Biochemist: The target is a PIN domain-containing protein from Candidatus Thermoplasmatota.

Target sequence: MELVIDANILFSALIKKGVTRELMLNDELNLFTPEYIIDEFFEHISEIENKIHSRKYPLVNVLEELLTESKLSIVPLDDIRPYIAEARKISPDLDDALYFAAALKLKCGIWSNDKKLKNQKYVDVYTTYDLIKML

Starting minibinder: SEELKKILKPMLRENMMLVQRYNQTMAQIKREGPTGELVREAAKLQKQIKELMAIIRPLMIKFEQMKKEEAAQ

A model of the two together, with the target as the first chain:
């Protein structure tokens, strides 16, 4: 099952061991995210670190472990650029439009807990709860 | 810290692309069986990933500390 993840899914998995992290490591999921997620990571790194309950490990060690063990793939901006105009018609926000553009390019759903992304009919949107019920 | 971020972003991007290529190579091995060429490609990618992360990790730790010090001010 192929899914585009948003930044908040990645951040949830970095912050603590839990259901989000377990699902990201599930072999049945092949996960994708637009290249822009790297910018989101660096923009919010202080917030992410402040929320980490285990302060034993630097954030980079957690990120390295997650990237190595998950099937998360980056979708280059050039690959999704042809889909941005269509994605903007679906989503009012440019940041959300990049996730929709990646999903349109890959012909797959989005994993996001932002239920506003469900307010369209062109791309399937799965919450963490939805994925738990399906797997 | 802005200067470190400008260095780190492209390095993290490259690391994620290398991991993606490694995963694709491993999936091909599972699907088609190992060959000498596929095994050598997987080993080459694994070495590149380790070498790049060895550069990224200390710079990320420094960046994280600088952000903590800025927040404490």
């Amino acid at each position: 099952m192929e899914l585009v993840i948003d930044a908040n899914i990645l951040f949830s998995a970095l912050i603590k061991k839990g259901v989000t992290r377990e699902l990201m490591l599930n072999d049945e999921l092949n996960l994708f995210t637009p290249e822009y997620i790297i910018d989101e990571f660096f923009e919010h790194i202080s917030e992410i670190e402040n929320k980490i309950h285990s302060r034993k490990y630097p954030l980079v060690n957690v990120l390295e472990e997650l990237l190595t063990e998950s099937k998360l793939s980056i979708v280059p901006l050039d690959d999704i650029r042809p889909y941005i105009a269509e994605a903007r018609k679906i989503s009012p926000d440019l940041d959300d439009a990049l996730y929709f553009a990646a999903a349109l390019k890959l012909k797959c759903g989005i994993w996001s807990n932002d239920k506003k992304l469900k307010n369209q009919k062109y791309v399937d949107v799965y919450t963490t709860y939805d994925l738990i019920k399906m797997l | 810290s802005e200067e470190l971020k400008k260095i780190l972003k492209p390095m993290l991007r490259e690391n994620m692309m290398l991991v993606q290529r490694y995963n694709q190579t491993m999936a091909q091995i599972k699907r088609e069986g190992p060959t000498g060429e596929l095994v050598r490609e997987a080993a080459k990618l694994q070495k590149q990933i380790k070498e790049l992360m060895a550069i990224i990790r200390p710079l990320m730790i420094k960046f994280e500390q600088m952000k903590k010090e800025e927040a404490a001010q």

Structural biologist: The structures here are models, so every effect on binding is a prediction, not a measurement.

Biochemist: Take E64D, in the binder's second helix. What does the glutamate touch?

Structural biologist: It rests against target E49 and L59 and hydrogen-bonds to the backbone of L59 and V60. The variant is a poorer predicted binder than the starting design. Aspartate, probably too short, loses those bonds and the L59 contact while still facing the like charge of E49.

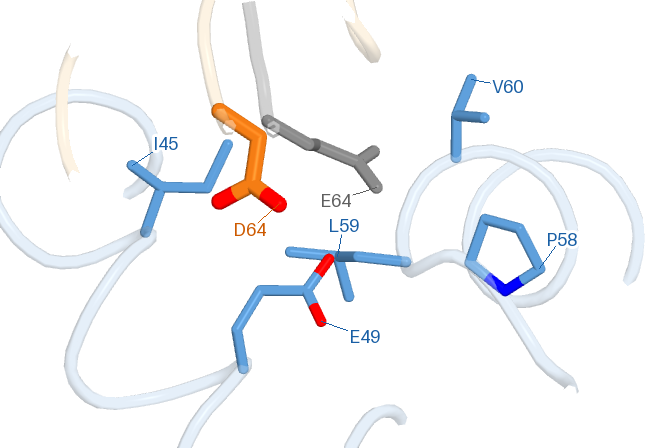
E64D near target E49, L59 and V60, with the old side chain gray, the new one orange and target residues blue. Throughout, dashed lines are the polar contacts of just the one model drawn; a bond that most other predictions lack is treated as absent in the text.

Biochemist: What about M60I, in the same helix?

Structural biologist: The methionine lies against target F41, F42 and V60. This variant is predicted to bind more tightly and becomes the current lead. Isoleucine keeps only V60, and binder I61 leaves target P58, but binder K68 gains a salt bridge to target E49. The benefit may come from how the helix settles, since position 60 itself touches less.

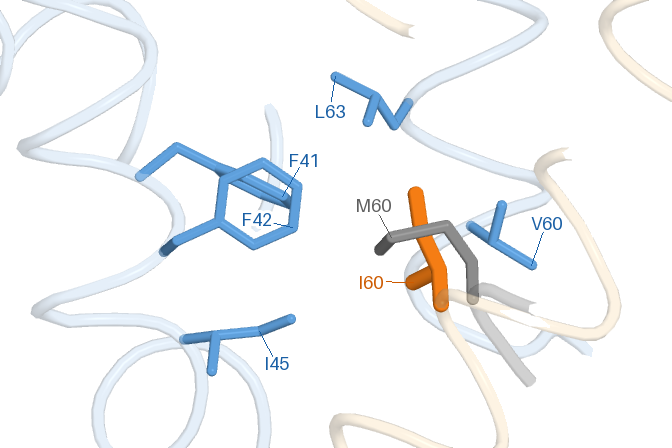
M60I with target F41, F42 and V60.

Biochemist: And E64I on that background?

Structural biologist: Binder E64 now sits against target I45 and E49. The variant scores level with the current lead, so the mutation is not kept. Isoleucine touches the same residues without the charge repulsion. Binder L12 gains target F41 while binder K68 packs less against E49, and these changes may offset each other.

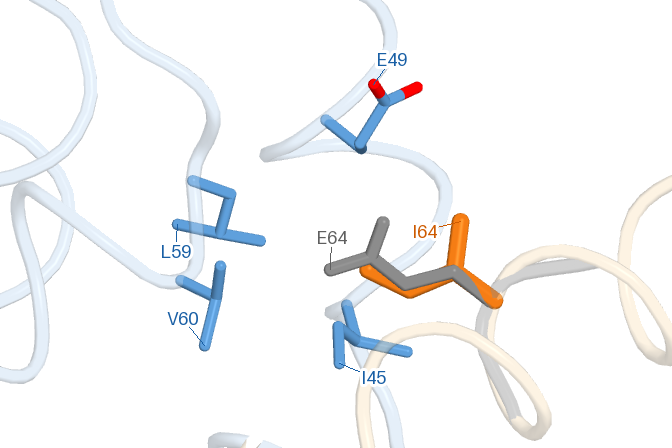
E64I beside target I45 and E49.

Biochemist: What does Q20N do in the first helix?

Structural biologist: The glutamine touches S73, on a target strand. The variant is expected to be a stronger binder and takes over as the current lead. Asparagine keeps S73, adds I74 and hydrogen-bonds to the I74 backbone. Binder M17 also reaches target I74 and P76, and binder L12 meets target I38. The shorter amide plausibly lets the helix sit closer to the strand.

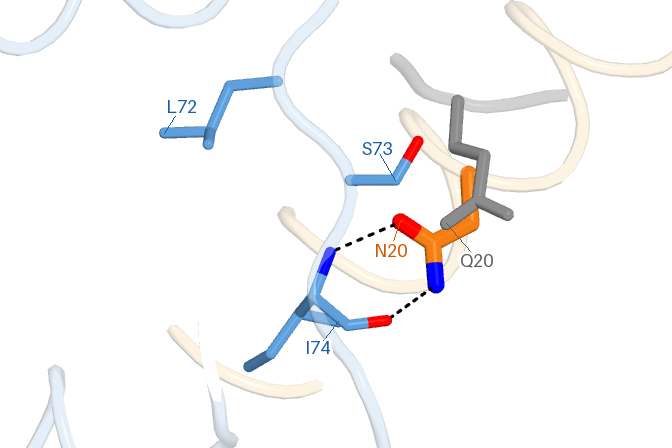
Q20N next to target S73 and I74.

Biochemist: How does L12N fare?

Structural biologist: Binder L12 nestles against target I38 and F42. The variant is a far poorer predicted binder and is dropped. It has no reliable modelled pose, so I can't describe new contacts. A polar amide would probably pay to shed its water on this hydrophobic patch and get little back.

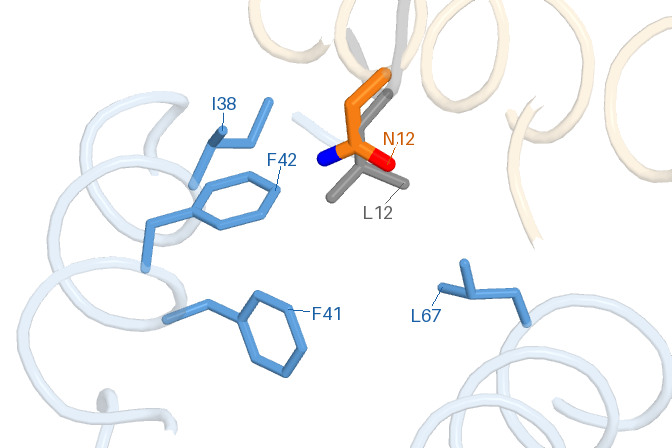
L12N laid onto the earlier design's pose, near target I38, F41 and F42.

Biochemist: What happens with N23Y?

Structural biologist: Binder N23 hydrogen-bonds to the backbone of L72, in a target loop. The variant scores far below the current lead. Tyrosine bonds to the target T68 backbone instead and leans on K71. Binder M16 gains target L72, but binder M17 loses I74 and P76, and binder R13 loses I38. Giving up the original bond may let the helix shift.

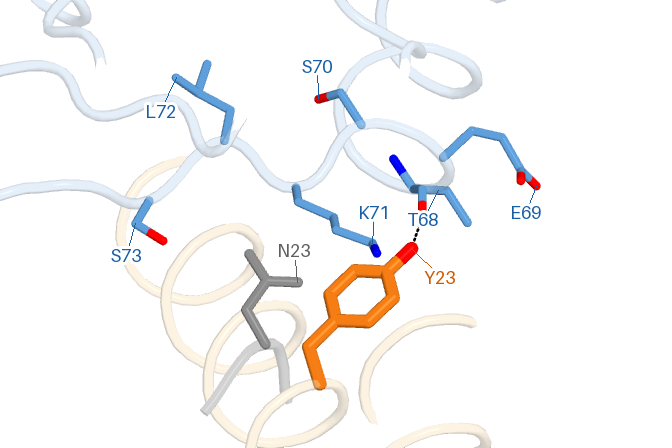
N23Y among target T68, K71 and L72.

Biochemist: And N23L at the same position?

Structural biologist: It replaces the same asparagine, bonded to target L72. Binding is predicted to be far weaker, so N23 stays. The complex can't be modelled with confidence, but leucine's side chain cannot hydrogen-bond, which fits the idea that this design relies on that link.

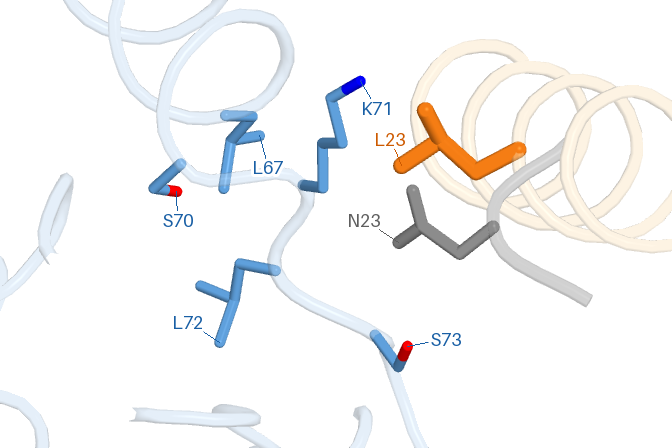
N23L near target K71, L72 and S73.

Biochemist: What about L8Q, near the start of the first helix?

Structural biologist: Binder L8 lies on target F42. This variant is expected to be a far weaker binder and is set aside. No dependable pose emerges. Glutamine is presumably a poor cover for the aromatic ring, and it might also disturb the packing between the binder's own helices.

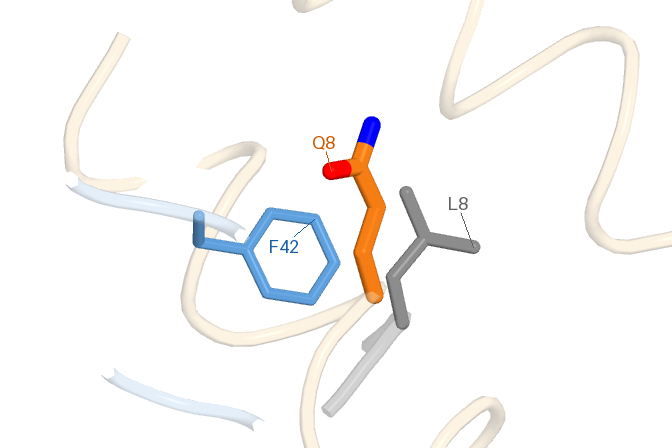
L8Q beside target F42.

Biochemist: How about M53F, in the second helix?

Structural biologist: The methionine touches the target's E64. The variant is a better predicted binder, and it becomes the current lead. Phenylalanine holds that contact and extends to target V60. Its flat, rigid ring likely covers this face of the target helix more fully than a flexible chain does.

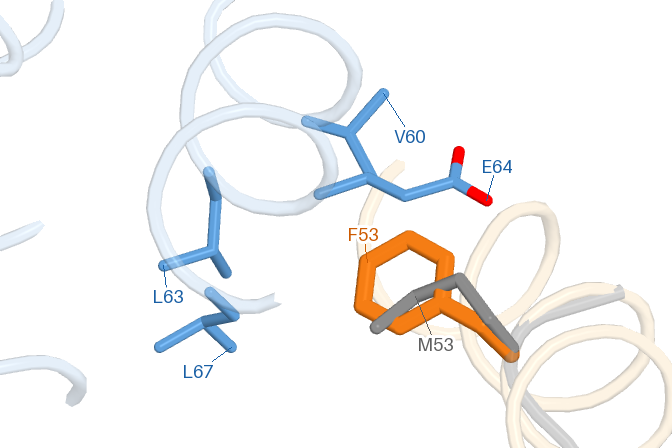
M53F with target V60, L63 and E64.

Biochemist: What does a larger ring do, with F53W?

Structural biologist: Binder F53 spans target V60 and E64. With tryptophan the design scores below the current lead, so F53 remains. The indole keeps E64 but trades V60 for L63 and L67. Binder M16 gains target L72, yet binder K9, R13 and N23 lose contacts with target D39, I38 and L72, respectively. The extra bulk may nudge the first helix out of place.

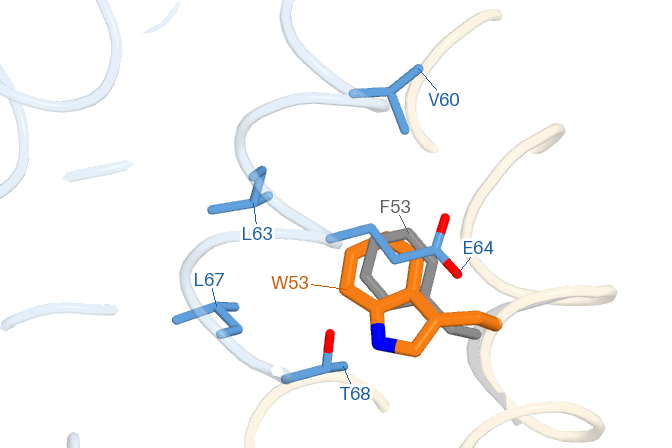
F53W among target V60, L63, E64 and L67.

Biochemist: And I49M?

Structural biologist: Binder I49, in the second helix, only grazes target T68. Predicted binding is essentially unchanged, and the mutation is not carried forward. Methionine does settle on T68, and binder K5 gains a salt bridge to target E43, but these contacts seem too peripheral to matter.

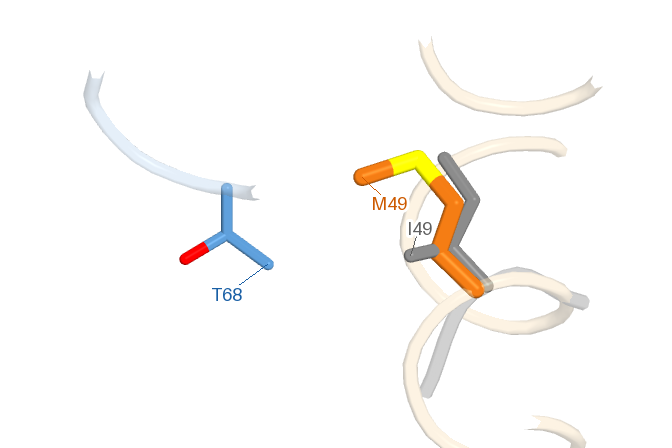
I49M next to target T68.

Biochemist: What about V19L together with E64L?

Structural biologist: Binder V19 just brushes target L67 and L72, while binder E64 touches target I45 and sits near the like charge of E49. The pair is predicted to bind more tightly, and both mutations enter the current lead. L19 rests on L67, L64 lies against I45 and E49, and binder L12 picks up target F41. Binder K30 moves away from the like-charged target K71, though binder N23 loses its hydrogen bonds to target L72 and S73. Better hydrophobic contact and less repulsion probably help, but neither mutation can take the credit alone.

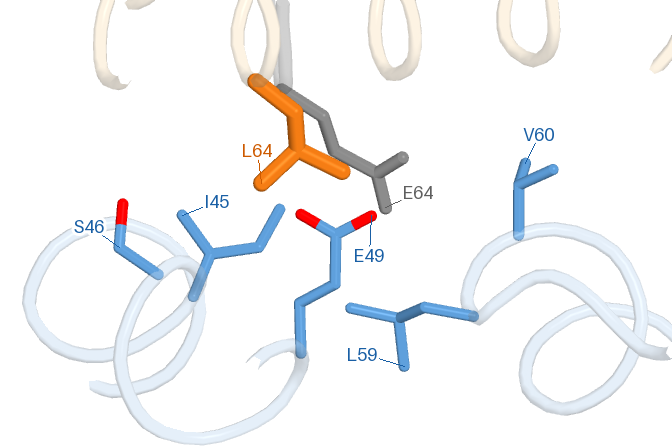
E64L near target I45, S46 and E49.

Biochemist: Where does N23W come out?

Structural biologist: Binder N23 now makes only glancing contact with target K71 and L72. The variant scores about the same as the current lead, which stands. Tryptophan lies along target T68, S70 and K71 and bonds to the S70 backbone, while binder L19 gains T68. Bulk alone evidently isn't the obstacle here. Asparagine may be easier to replace once its hydrogen bonds are gone.

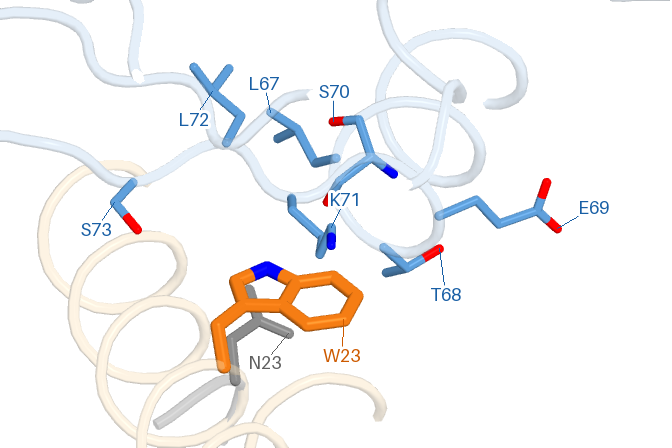
N23W alongside target T68, S70 and K71.

Biochemist: What does K9R change?

Structural biologist: Binder K9 lies across target I38, D39 and F42 and forms a salt bridge with D39. The variant is neither a better nor a poorer predicted binder, so lysine stays. Arginine pairs with both E35 and D39 but leaves I38 and F42. Binder L12 and F53 also lose target F41 and L63, respectively. Added charge pairing appears to balance lost packing.

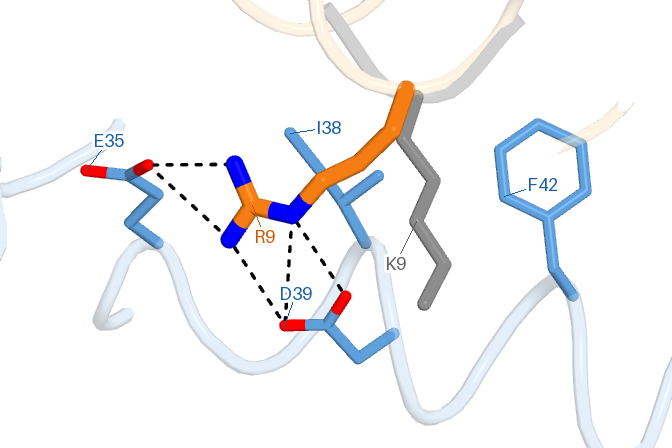
K9R with target E35, I38, D39 and F42.

Biochemist: And K5W combined with N20I?

Structural biologist: Binder K5 leans on target F42, and binder N20 touches target S73 and bonds to the I74 backbone. The variant is predicted to bind far more weakly, and neither mutation is kept. It yields no trustworthy pose. Isoleucine removes the amide facing the strand, and tryptophan could crowd F42, but their effects can't be separated.

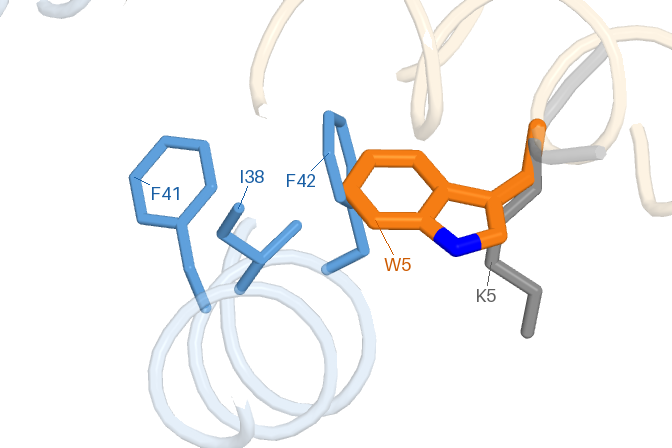
K5W laid onto the earlier design's pose, near target I38, F41 and F42.

Biochemist: How about N23L with L64N?

Structural biologist: Binder N23 skims target K71 and L72, and binder L64 sits on target I45 and E49. This combination scores far below the current lead and is discarded. Its placement on the target is uncertain. Asparagine may suit I45 poorly, but N23L alone was heavily penalized in an earlier design, so I can't pin this on L64N.

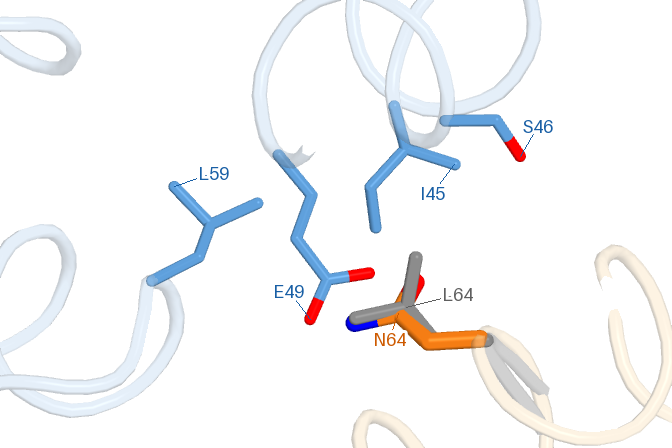
L64N laid onto the earlier design's pose, beside target I45 and E49.

Biochemist: What happens with F53L?

Structural biologist: The ring now covers target V60, L63 and E64. The variant is expected to be a far weaker binder, so phenylalanine stays. Leucine retains only E64, and binder K30 again approaches the like charge of target K71. Hydrophobicity alone seems insufficient: phenylalanine apparently fills a space that leucine and methionine underfill and tryptophan overfills.

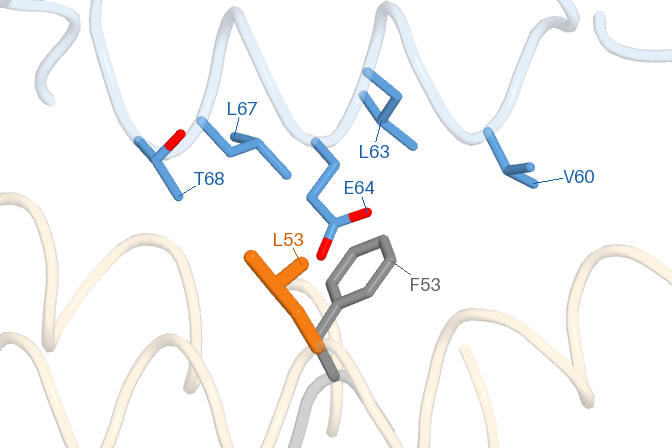
F53L near target V60, L63 and E64.

Biochemist: And M16I, in the middle of the first helix?

Structural biologist: Binder M16 reaches target I38, L67 and I74. The variant is a poorer predicted binder and is not adopted. Isoleucine keeps L67 and I74 but loses I38, while binder M17 comes off target P76 and binder F53 off target L63. Methionine's long, unbranched chain probably bridges these surfaces more easily.

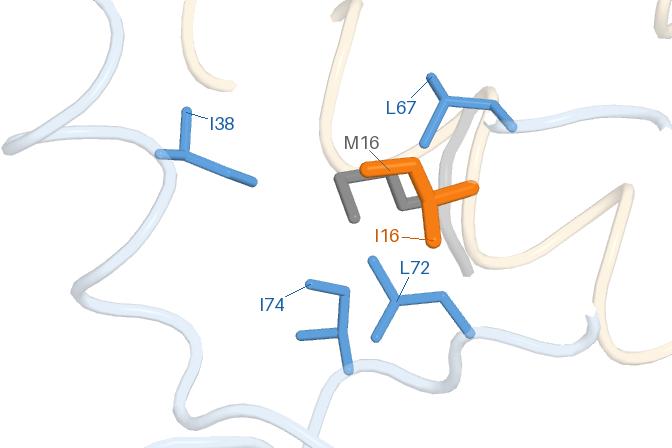
M16I among target I38, L67 and I74.

Biochemist: What about L64V?

Structural biologist: Binder L64 contacts target I45 and E49. The variant is predicted to bind about as tightly as the current lead, which keeps its leucine. Valine touches the same residues, suggesting that this site isn't particular about the size of an aliphatic side chain.

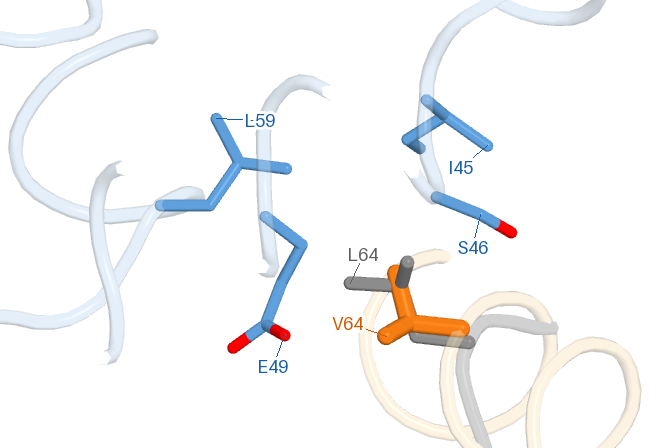
L64V beside target I45 and E49.

Biochemist: Which design comes out best overall?

Structural biologist: The one carrying V19L, Q20N, M53F, M60I and E64L. It is a far better predicted binder than the starting design, and its interface is modelled with confidence.

Final sequence: SEELKKILKPMLRENMMLLNRYNQTMAQIKREGPTGELVREAAKLQKQIKELFAIIRPLIIKFLQMKKEEAAQ

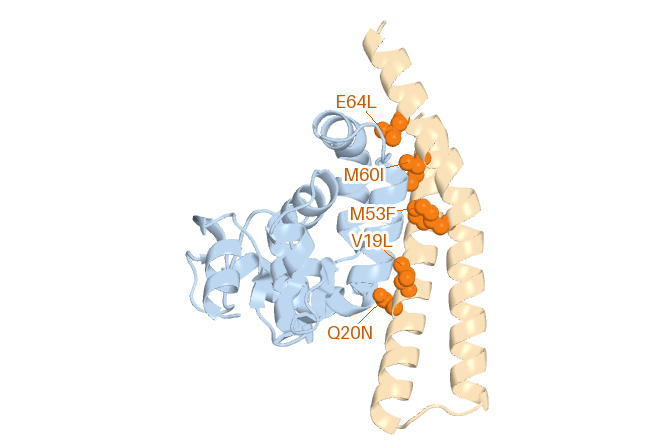
The final complex, with the target pale blue, the binder pale orange and side chains that differ from the start as orange spheres.

Biochemist: So what does this target want from a binder?

Structural biologist: The predictions favor a hydrophobic core with well-placed polar groups around it. On the first helix, that means leucines at 8 and 12 against the target's F41 and F42 patch, and a long, flexible methionine at 16 bridging target I38, L67 and I74. Asparagine at 20 suits the exposed backbone of target I74. On the second helix, they favor phenylalanine at 53 over target V60, L63 and E64, and isoleucine at 60 against V60.

Binder L19 on target L67 and binder L64 on target I45 are favored as a pair, and valine serves equally at 64. Around the core, binder K9, R13, R57 and K68 pair with target D39, E35, E64 and E49, respectively, so positive charge fits the rim.

The predictions argue against polar amides at 8 or 12, isoleucine at 16, leucine or tryptophan at 53, and aspartate at 64. They also discourage replacing N23 while it bonds to the target backbone. Extra contacts at the edge, as at 23 and 49, bring no predicted gain by themselves.